The starting design was an antibody Fv modelled against phosphoglycerate mutase from Micromonosporaceae, possibly a single domain of it. All structures and outcomes here were predicted, and none was checked by experiment.

Target sequence: MLVSCQEPKARQTLEPAGHVFTDARFNEVARNEPYHGDFRARRSAYLAGADHPGWEPREQVAARFDAGISHWHLRAATRPLVVATHGMAMTLWLADAINLADPPGFWDDIRLPDLFEVNLASRTADRVVSTLLFQSP

Starting design: VH: EVQLVESGAEVVKPGASVKMSCKASGYTFTKYAMHWIKQTPGQGLEWIGAINTKSGRTSYTQKFKVKATLTSDKSSSTAYMQLSSLTSEDSAVYFCARHPLYSVPRLDYWGQGTSVTVSS VL: DIVMTQSPASLTVSLGQRATISCRASKSLSKYGTNLLHWYQQRPGQPPKLLIYLASNLESGVPARFNGSGSGTDFTLNIHPVEEEDAATYYCQHAYKFPLTFGSGTKLEIK

The two are predicted to dock like this:
């Protein structure tokens, strides 16, 4: 079962593997950012708990992401669920789902592209070392 | 074989600082957070804080935010804790314990403990 | 902070019998159908050792006579049959959020 956020680049990452559904619940954090400045510092602070005016509340991001996971996990039945999404939204969901010790540190460690296998029974996330299937030239 | 080897016992005067170490071997150091736990004689366990050994980011229980400073050195696979402005209440055994990054916090391996005695 | 309450503070059990240790959390530790609670064993003069994770899963190398159960706010560690090597202090710990907190411990003695 392949599902993507609405961003075209995310969907295109999965399309070589088959049909891709879209779901806005996997969209990146809705936010207003300054035209310039240290974007990584502001994003890191937000992931650490700082509130920024005009940014989606962290609890809301985690809740909508979780609702998406629950919906598509049910529809996938015995098939694996593969979700193409954005780094901050995924980090907020994982921070809630597996109680990440350092959400900004996880976010800084994300590669482009990257692939994580999440096991909710054991509350673990593991990077899949070989991600060549979804490389974008 | 996984090992966490902590530095030796410390006897120090009130007001001093102490820096203890926890040297890791037998696993990839940067795949685990390092936690520090205080045990006083006859008391329970108190979580002090943790360091992400890959990023260097730290978190602390509020009680220890000023008392303790966590650092690590990737090249020597060693985590450190410094305790400052010591009082008799800081006399305890201090454990390091590892936690696999990107998992629920479980302390799956512990060092042998460092005894700190603050004598007046 | 989540408060972890253990009972009893100590107990004495005859060899081969059942030991039962209780742990209560000040809020539910349930998340996504699993409970974020761990049990540790600390023998005299040794560091704590992870015994059970996520309420009911035995850590590798832990004997099957150890059993964790419970959900939400109420958890139980059972040891049956009790052996001499089980003389230790047992701690529960929540992993629901930071800061992590431990129960006050339960000392098990074998008579």
């Amino acid at each position: 079962m392949l599902v993507s956020c609405q961003e075209p680049k995310a969907r295109q990452t999965l399309e070589p593997a088959g049909h891709v559904f879209t779901d806005a619940r996997f969209n990146e954090v809705a936010r207003n950012e300054p035209y310039h400045g240290d974007f990584r510092a502001r994003r890191s602070a937000y992931l650490a708990g700082a509130d920024h005016p005009g940014w989606e509340p962290r609890e809301q991001v985690a809740a909508r992401f979780d609702a998406g996971i629950s919906h598509w996990h049910l529809r996938a039945a015995t098939r694996p669920l593969v979700v193409a999404t954005h780094g901050m939204a995924m980090t907020l969901w994982l921070a809630d789902a597996i109680n990440l010790a350092d959400p900004p540190g996880f976010w800084d460690d994300i590669r482009l592209p990257d692939l994580f296998e999440v096991n909710l029974a054991s509350r673990t996330a593991d990077r899949v070392v070989s991600t060549l299937l979804f490389q974008s030239p | 074989e996984v090992q966490l080897v902590e530095s030796g016992a410390e006897v120090v005067k009130p007001g001093a600082s102490v820096k203890m170490s926890c040297k890791a071997s037998g696993y990839t150091f940067t795949k685990y957070a390092m936690h520090w736990i205080k045990q006083t004689p006859g008391q329970g366990l108190e979580w002090i804080g943790a360091i992400n050994t890959k990023s260097g980011r730290t978190s602390y229980t509020q009680k220890f935010k000023v008392k303790a400073t966590l650092t690590s050195d990737k090249s020597s696979s060693t985590a450190y804790m410094q305790l400052s402005s010591l009082t008799s209440e800081d006399s305890a055994v201090y454990f390091c314990a590892r936690h696999p990054l990107y998992s629920v916090p479980r302390l799956d391996y512990w060092g042998q403990g460092t005894s700190v005695t603050v004598s007046s | 902070d989540i408060v972890m309450t253990q009972s009893p503070a100590s107990l004495t059990v005859s060899l081969g019998q059942r030991a039962t240790i209780s742990c209560r959390a000040s809020k539910s530790l349930s998340k996504y159908g699993t409970n974020l609670l761990h049990w540790y064993q600390q023998r005299p003069g040794q560091p704590p050792k992870l015994l059970i994770y996520l309420a009911s899963n035995l850590e590798s190398g832990v004997p099957a006579r150890f059993n964790g159960s419970g959900s939400g706010t109420d958890f139980t560690l059972n040891i049956h049959p009790v052996e001499e090597e089980d003389a230790a202090t047992y701690y529960c710990q929540h992993a629901y959020k930071f800061p992590l907190t431990f129960g006050s411990g339960t000392k098990l003695e074998i008579k």

HC and LC mark the binder's heavy and light chains, each numbered sequentially.

HC CDR3 lay along a target strand, with HC Y102 and V104 pairing backbone to backbone with target A125 and R123, respectively. On one side, HC N52, S55 and R57 gathered around target D102, while HC K54 formed a salt bridge with target D109. On the other, LC CDR1 met target D66, D96 and R123, and LC CDR3 held target N99.

## Candidate 1: HC S103F

The HC S103F variant was predicted to bind far less avidly than the starting design. The serine had rested against target T124, whereas the variant could not be placed reliably. A phenyl ring may have been too bulky so close to the strand.

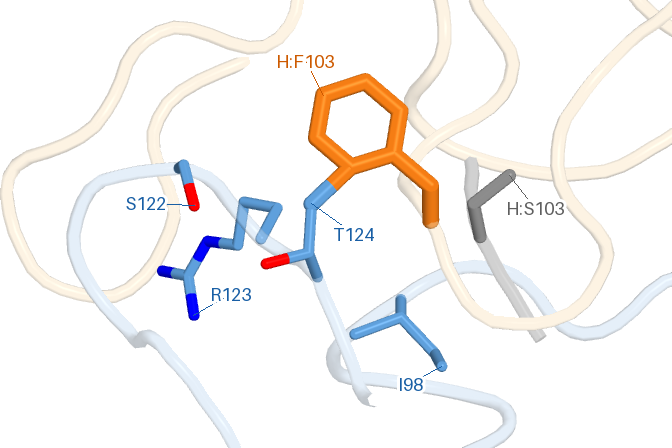
HC S103F is shown with target I98 and S122 to T124, with the old side chain gray, the new one orange and the target blue. Each close-up shows one of several predicted models, with close polar atoms joined by dashes; the description keeps to bonds found in a majority of the models.

## Candidate 2: LC A95S

With LC A95S, the modelled binder fell far short of the current lead, still the starting design. The alanine's backbone had hydrogen-bonded to target N99. Serine could in principle do the same, and with no dependable pose, the loss went unexplained.

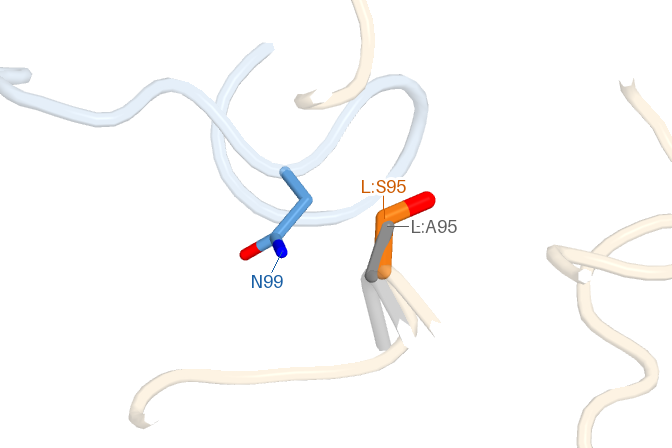
LC A95S is shown beside target N99.

## Candidate 3: LC F98M

Introducing LC F98M brought a decline in predicted binding. The phenylalanine had lain against target N99 and A101, and the methionine's position was uncertain. A flat, rigid ring probably suited this loop better than a flexible chain.

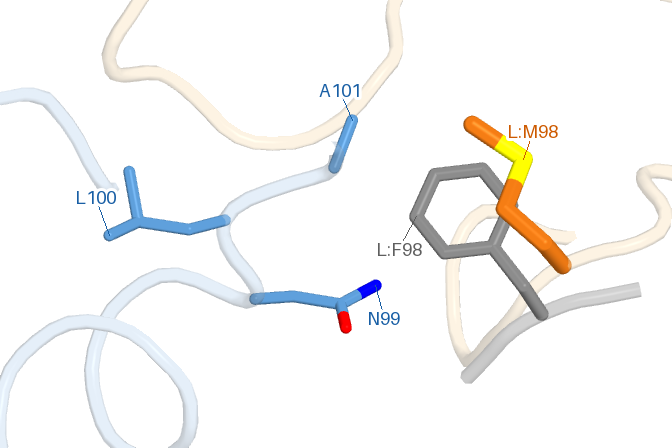
LC F98M is shown with target N99, L100 and A101.

## Candidate 4: LC Y32F

The LC Y32F variant was expected to bind much more weakly than the current lead. The tyrosine had hydrogen-bonded to target D66 and D96 and touched target A97 and R123. Removing only its hydroxyl left no convincing pose, suggesting that this acidic patch favored a polar tip on the ring.

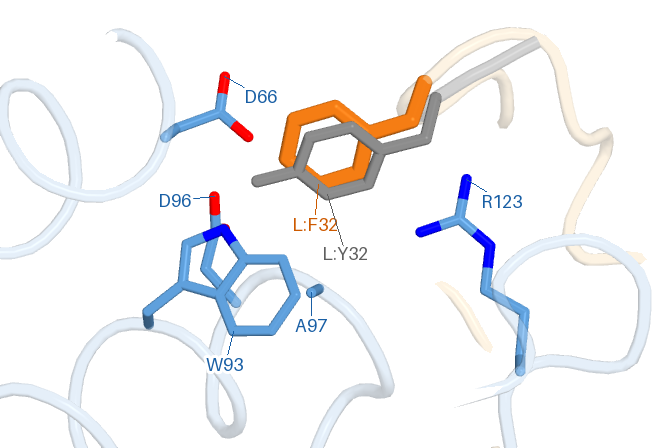
LC Y32F is shown among target D66, W93, D96, A97 and R123.

## Candidate 5: HC V104W, LC Y96L, LC F98K

Combining HC V104W, LC Y96L and LC F98K gave a binder computed to perform far below the current lead. HC V104 had made backbone hydrogen bonds with target I98 and R123, and both LC residues had contacted target N99. No clear arrangement emerged, and the blame could not be divided among the changes.

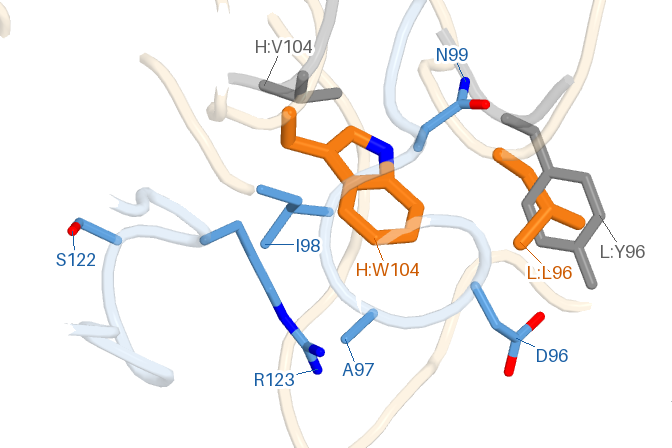
HC V104W and LC Y96L are shown with target D96 to N99, S122 and R123.

## Candidate 6: HC P100R

HC P100R produced an improvement in predicted binding and was carried forward. The proline, in CDR3, had made no lasting contact with the target, but the arginine reached target D126 to form a salt bridge. That charge pairing plausibly drove the gain. Elsewhere, HC Y102 settled against target D109 and the LC Y32 backbone bonded to target R123, while LC Y96 lost its backbone bond to target N99.

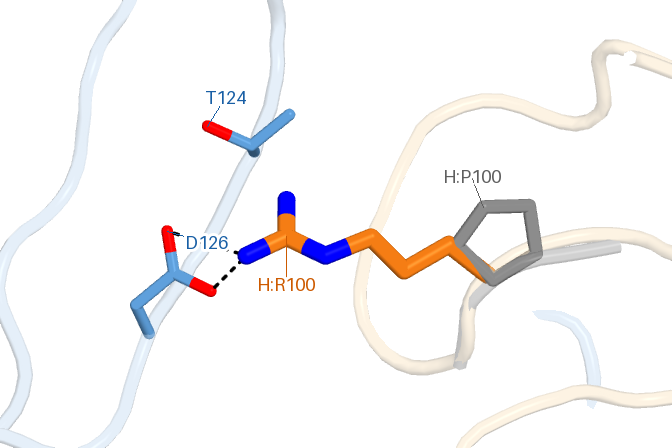
HC P100R is shown with target T124 and D126.

## Candidate 7: HC Y102E, LC L54R, LC K97M

The variant carrying HC Y102E, LC L54R and LC K97M was predicted to bind far less tightly than the new lead. HC Y102 had nestled against target L100 and F106 and hydrogen-bonded to target D109. LC L54 had touched target S122 and R123, and LC K97 had only grazed target N99. The pose was unresolved, though glutamate near target D109 and arginine near target R123 could each have been repelled.

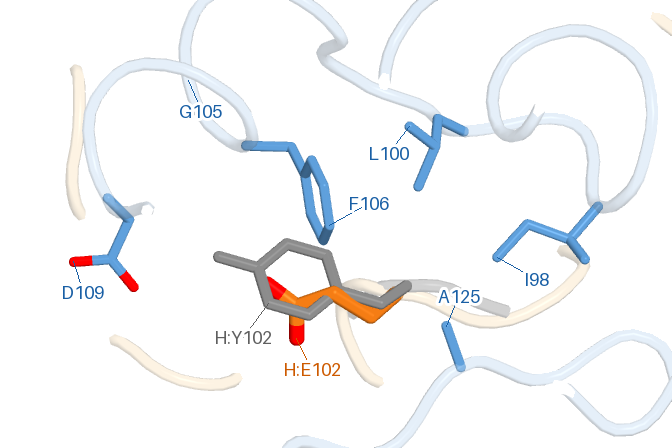
HC Y102E is shown with target L100, F106, D109 and A125.

## Candidate 8: HC R57K, LC Y32F, LC L54I

Assessed together, HC R57K, LC Y32F and LC L54I greatly underperformed the current lead in the prediction. HC R57 had engaged target S44, D102 and P104, and both LC residues had leaned on target R123. The replacements had no trustworthy placement. LC Y32F had been costly alone, so little could be learned about its companions.

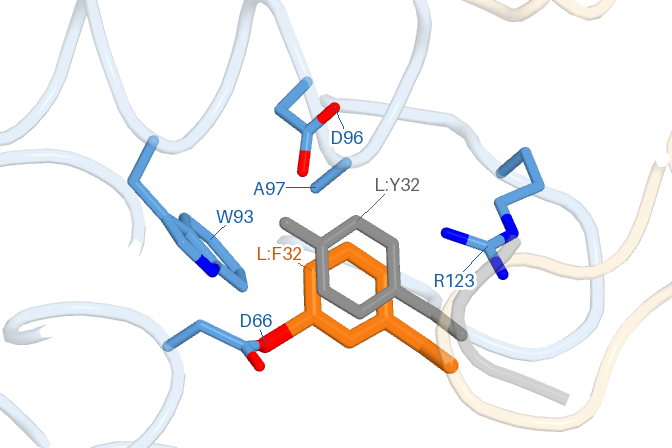
LC Y32F is shown near target D66, D96, A97 and R123.

## Candidate 9: LC Y96E

Introducing LC Y96E gave no real shift in predicted binding, and it was not kept. Tyrosine and glutamate alike only brushed target N99. LC K31 gained a salt bridge to target D96, perhaps offsetting the hydrogen bonds LC Y32 lost to target D96 and R123.

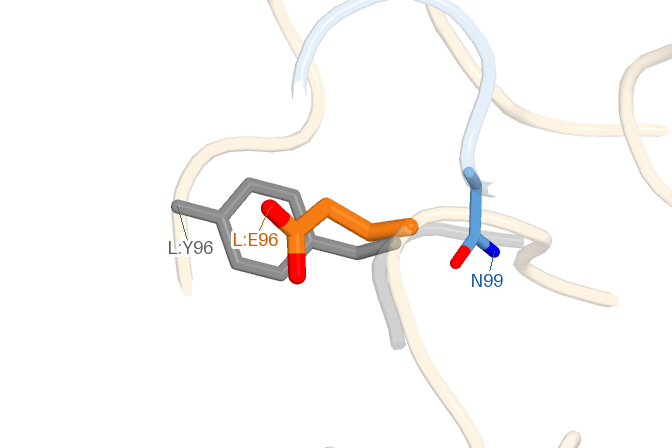
LC Y96E is shown beside target N99.

## Candidate 10: LC L36V

The LC L36V variant was expected to bind more avidly than the current lead, and replaced it. The leucine had pressed against target R123, which the shorter valine scarcely reached. That arginine instead gained packing from LC K31 and a backbone hydrogen bond from LC T34, so the smaller residue may have let CDR1 fit better. LC Y32 gave up its backbone bond to target R123, and HC K54 its packing against target D109.

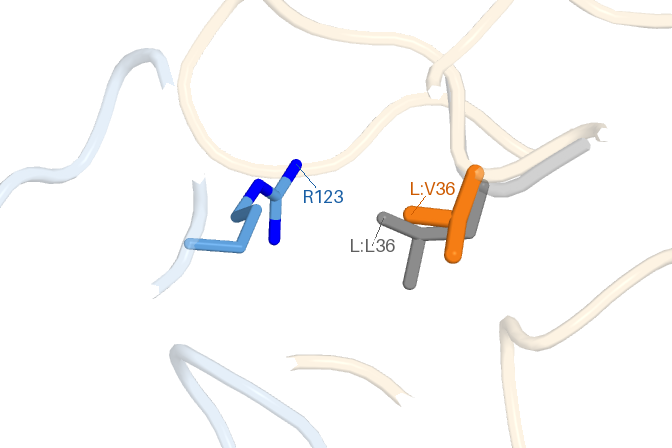
LC L36V is shown beside target R123.

## Candidate 11: HC R57G

With HC R57G, the modelled binder underperformed the current lead. The CDR2 arginine had supplied a salt bridge to target D102, a hydrogen bond to target S44 and packing against target P104. Glycine kept only a glancing contact with target D102, which likely explained the decline.

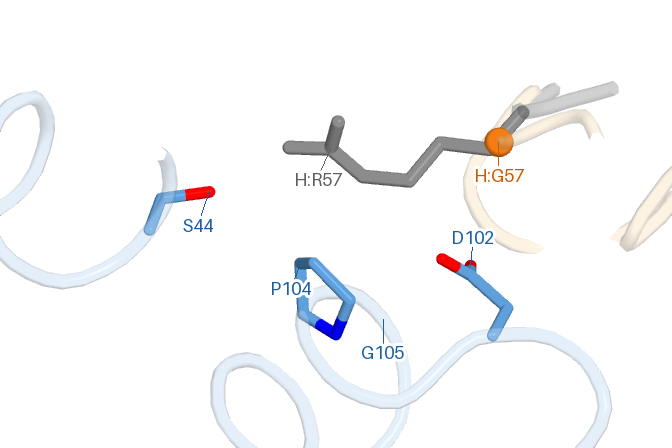
HC R57G is shown with target S44, D102, P104 and G105.

## Candidate 12: HC K54R, HC Y102Q, HC P105D

Together, HC K54R, Y102Q and P105D brought a steep decline in computed binding. The lysine had paired with target D109, the tyrosine had covered target F106 and A125, and the proline had met target N99. No reliable complex resulted. Losing the aromatic ring was a possible cause, though it was not tested alone.

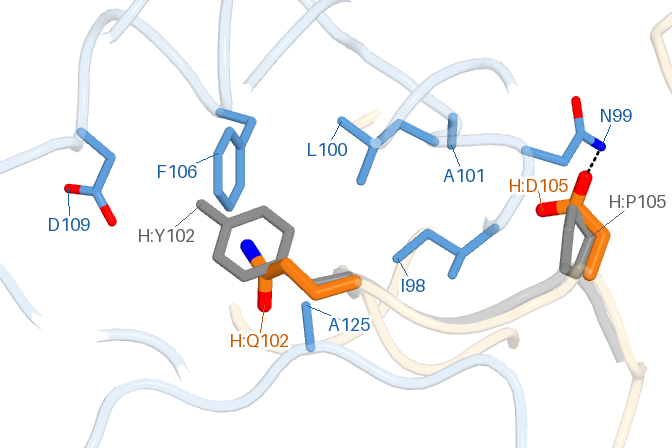
HC Y102Q and P105D are shown with target I98 to A101, F106, D109 and A125.

## Candidate 13: HC P105I, LC Y32F, LC T34G

The variant with HC P105I, LC Y32F and LC T34G was predicted to bind far less avidly than the current lead. The isoleucine touched target A101 where proline had touched target N99. The phenylalanine stayed against target D66 and D96 without tyrosine's hydrogen bonds, and the glycine gave up threonine's bonds to target R123 and contact with target A121. The loss of polar contacts in LC CDR1 probably contributed.

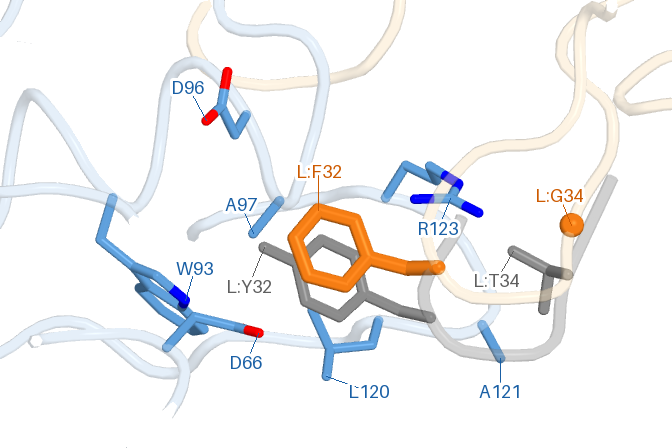
LC Y32F and T34G are shown with target D66, D96, A97, A121 and R123.

## Candidate 14: HC Y102E, LC Y32L, LC L54I

A binder bearing HC Y102E, LC Y32L and LC L54I trailed the current lead by a wide predicted margin. Both tyrosines had combined ring packing with hydrogen bonds to target aspartates, which neither replacement could reproduce, and LC L54 had adjoined target S122 and R123. Without a credible pose, the individual effects remained unknown.

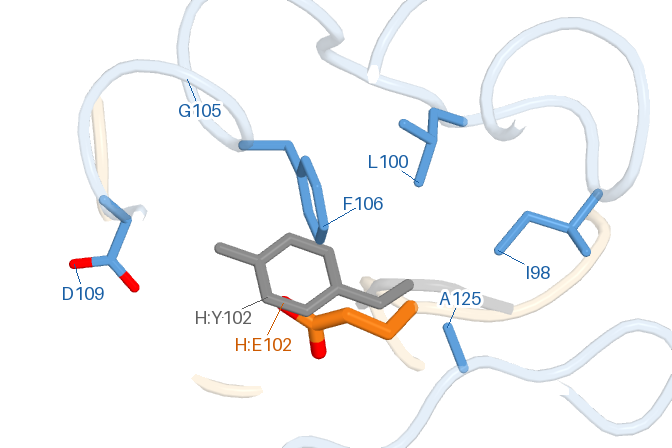
HC Y102E is shown among target I98, L100, F106, D109 and A125.

## Candidate 15: HC S55I, HC S103L, LC T34S

Introducing HC S55I, HC S103L and LC T34S led to a large drop in expected binding. The original residues had contacted target D102, T124 and R123, respectively, and their successors could not be located with confidence. Isoleucine lacked a hydroxyl for target D102, and leucine, like phenylalanine earlier, may have crowded target T124.

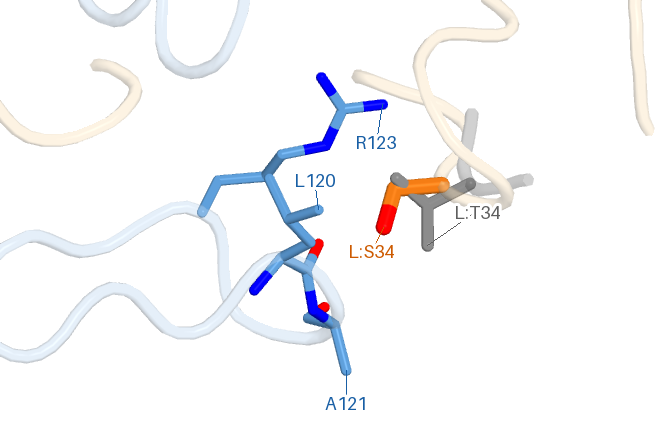
LC T34S, laid onto the earlier design's pose, is shown with target L120, A121 and R123.

## Candidate 16: HC N52Y

The HC N52Y variant was modelled as binding much more weakly than the current lead. Asparagine had hydrogen-bonded to target D102, whereas tyrosine merely rested on target A101 and D102. LC CDR1 also lost contacts with target D96 and R123, hinting that the larger ring disturbed the whole fit.

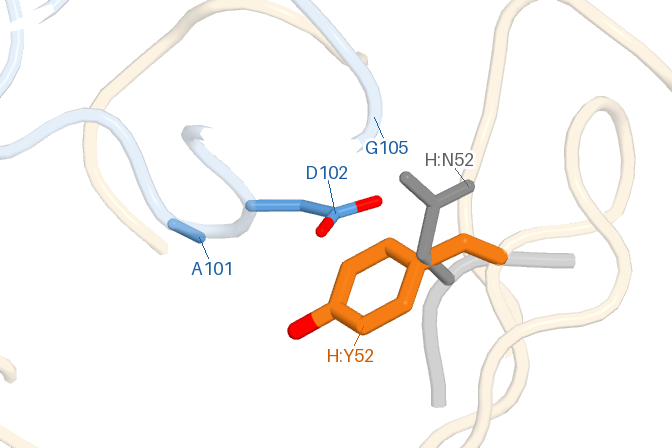
HC N52Y is shown with target A101, D102 and G105.

## Candidate 17: HC R57G, HC V104N, LC Y96R

With HC R57G, HC V104N and LC Y96R, the binder was predicted to outperform the current lead, and all three were kept. HC N104 preserved the backbone pairing with target R123 and hydrogen-bonded to the backbone of target I98. LC R96 formed a salt bridge with target D96, where tyrosine had only skimmed target N99. LC K31 traded earlier contacts for salt bridges to target D66 and D96.

The glycine again gave up the salt bridge to target D102. Since it had hurt alone, the gain presumably came from one or both of the other changes.

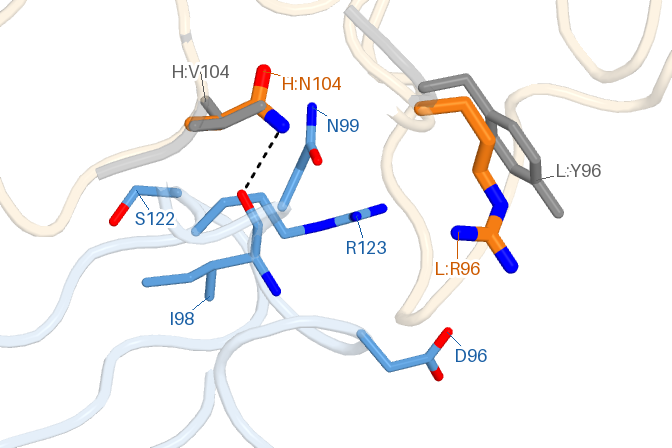
HC V104N and LC Y96R are shown with target D96, I98, N99, S122 and R123.

## The resulting design and what the target favored

Candidate 17 was the best overall, with a confidently modelled interface and far better predicted binding than the start. It carried HC R57G, P100R and V104N, with LC L36V and Y96R.

Final design: VH: EVQLVESGAEVVKPGASVKMSCKASGYTFTKYAMHWIKQTPGQGLEWIGAINTKSGGTSYTQKFKVKATLTSDKSSSTAYMQLSSLTSEDSAVYFCARHRLYSNPRLDYWGQGTSVTVSS VL: DIVMTQSPASLTVSLGQRATISCRASKSLSKYGTNVLHWYQQRPGQPPKLLIYLASNLESGVPARFNGSGSGTDFTLNIHPVEEEDAATYYCQHARKFPLTFGSGTKLEIK

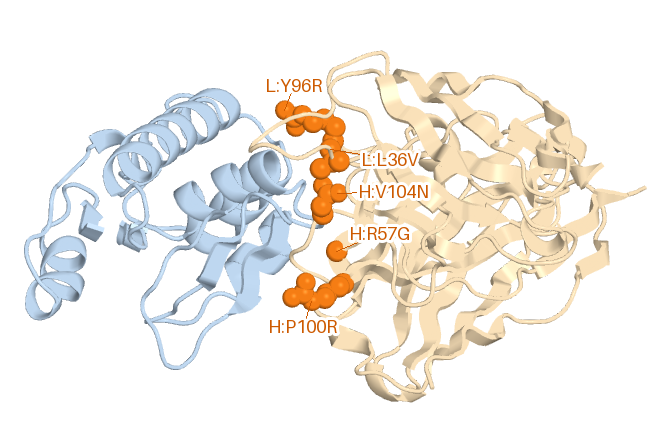
The final complex is shown with the target pale blue, the binder pale orange and the changed side chains as orange spheres.

The predictions favored an HC CDR3 paired along target R123 to A125, with tyrosine at HC 102 and a small residue at HC 103. Around it, they favored positive side chains facing target aspartates: HC R100 at D126, HC K54 at D109, LC K31 at D66, and LC K31 and R96 at D96. Of these, only HC R100 was tested alone.

They also preferred asparagine at HC 52 for target D102, the tyrosine hydroxyl at LC 32, valine over leucine at LC 36, and LC A95 and an aromatic LC F98 beside target N99. The changes to avoid were added bulk at HC 52 or 103, loss of the LC Y32 hydroxyl, serine at LC 95, and HC R57G on its own. Replacing HC Y102 also looked unfavorable, although that evidence came only from combined changes.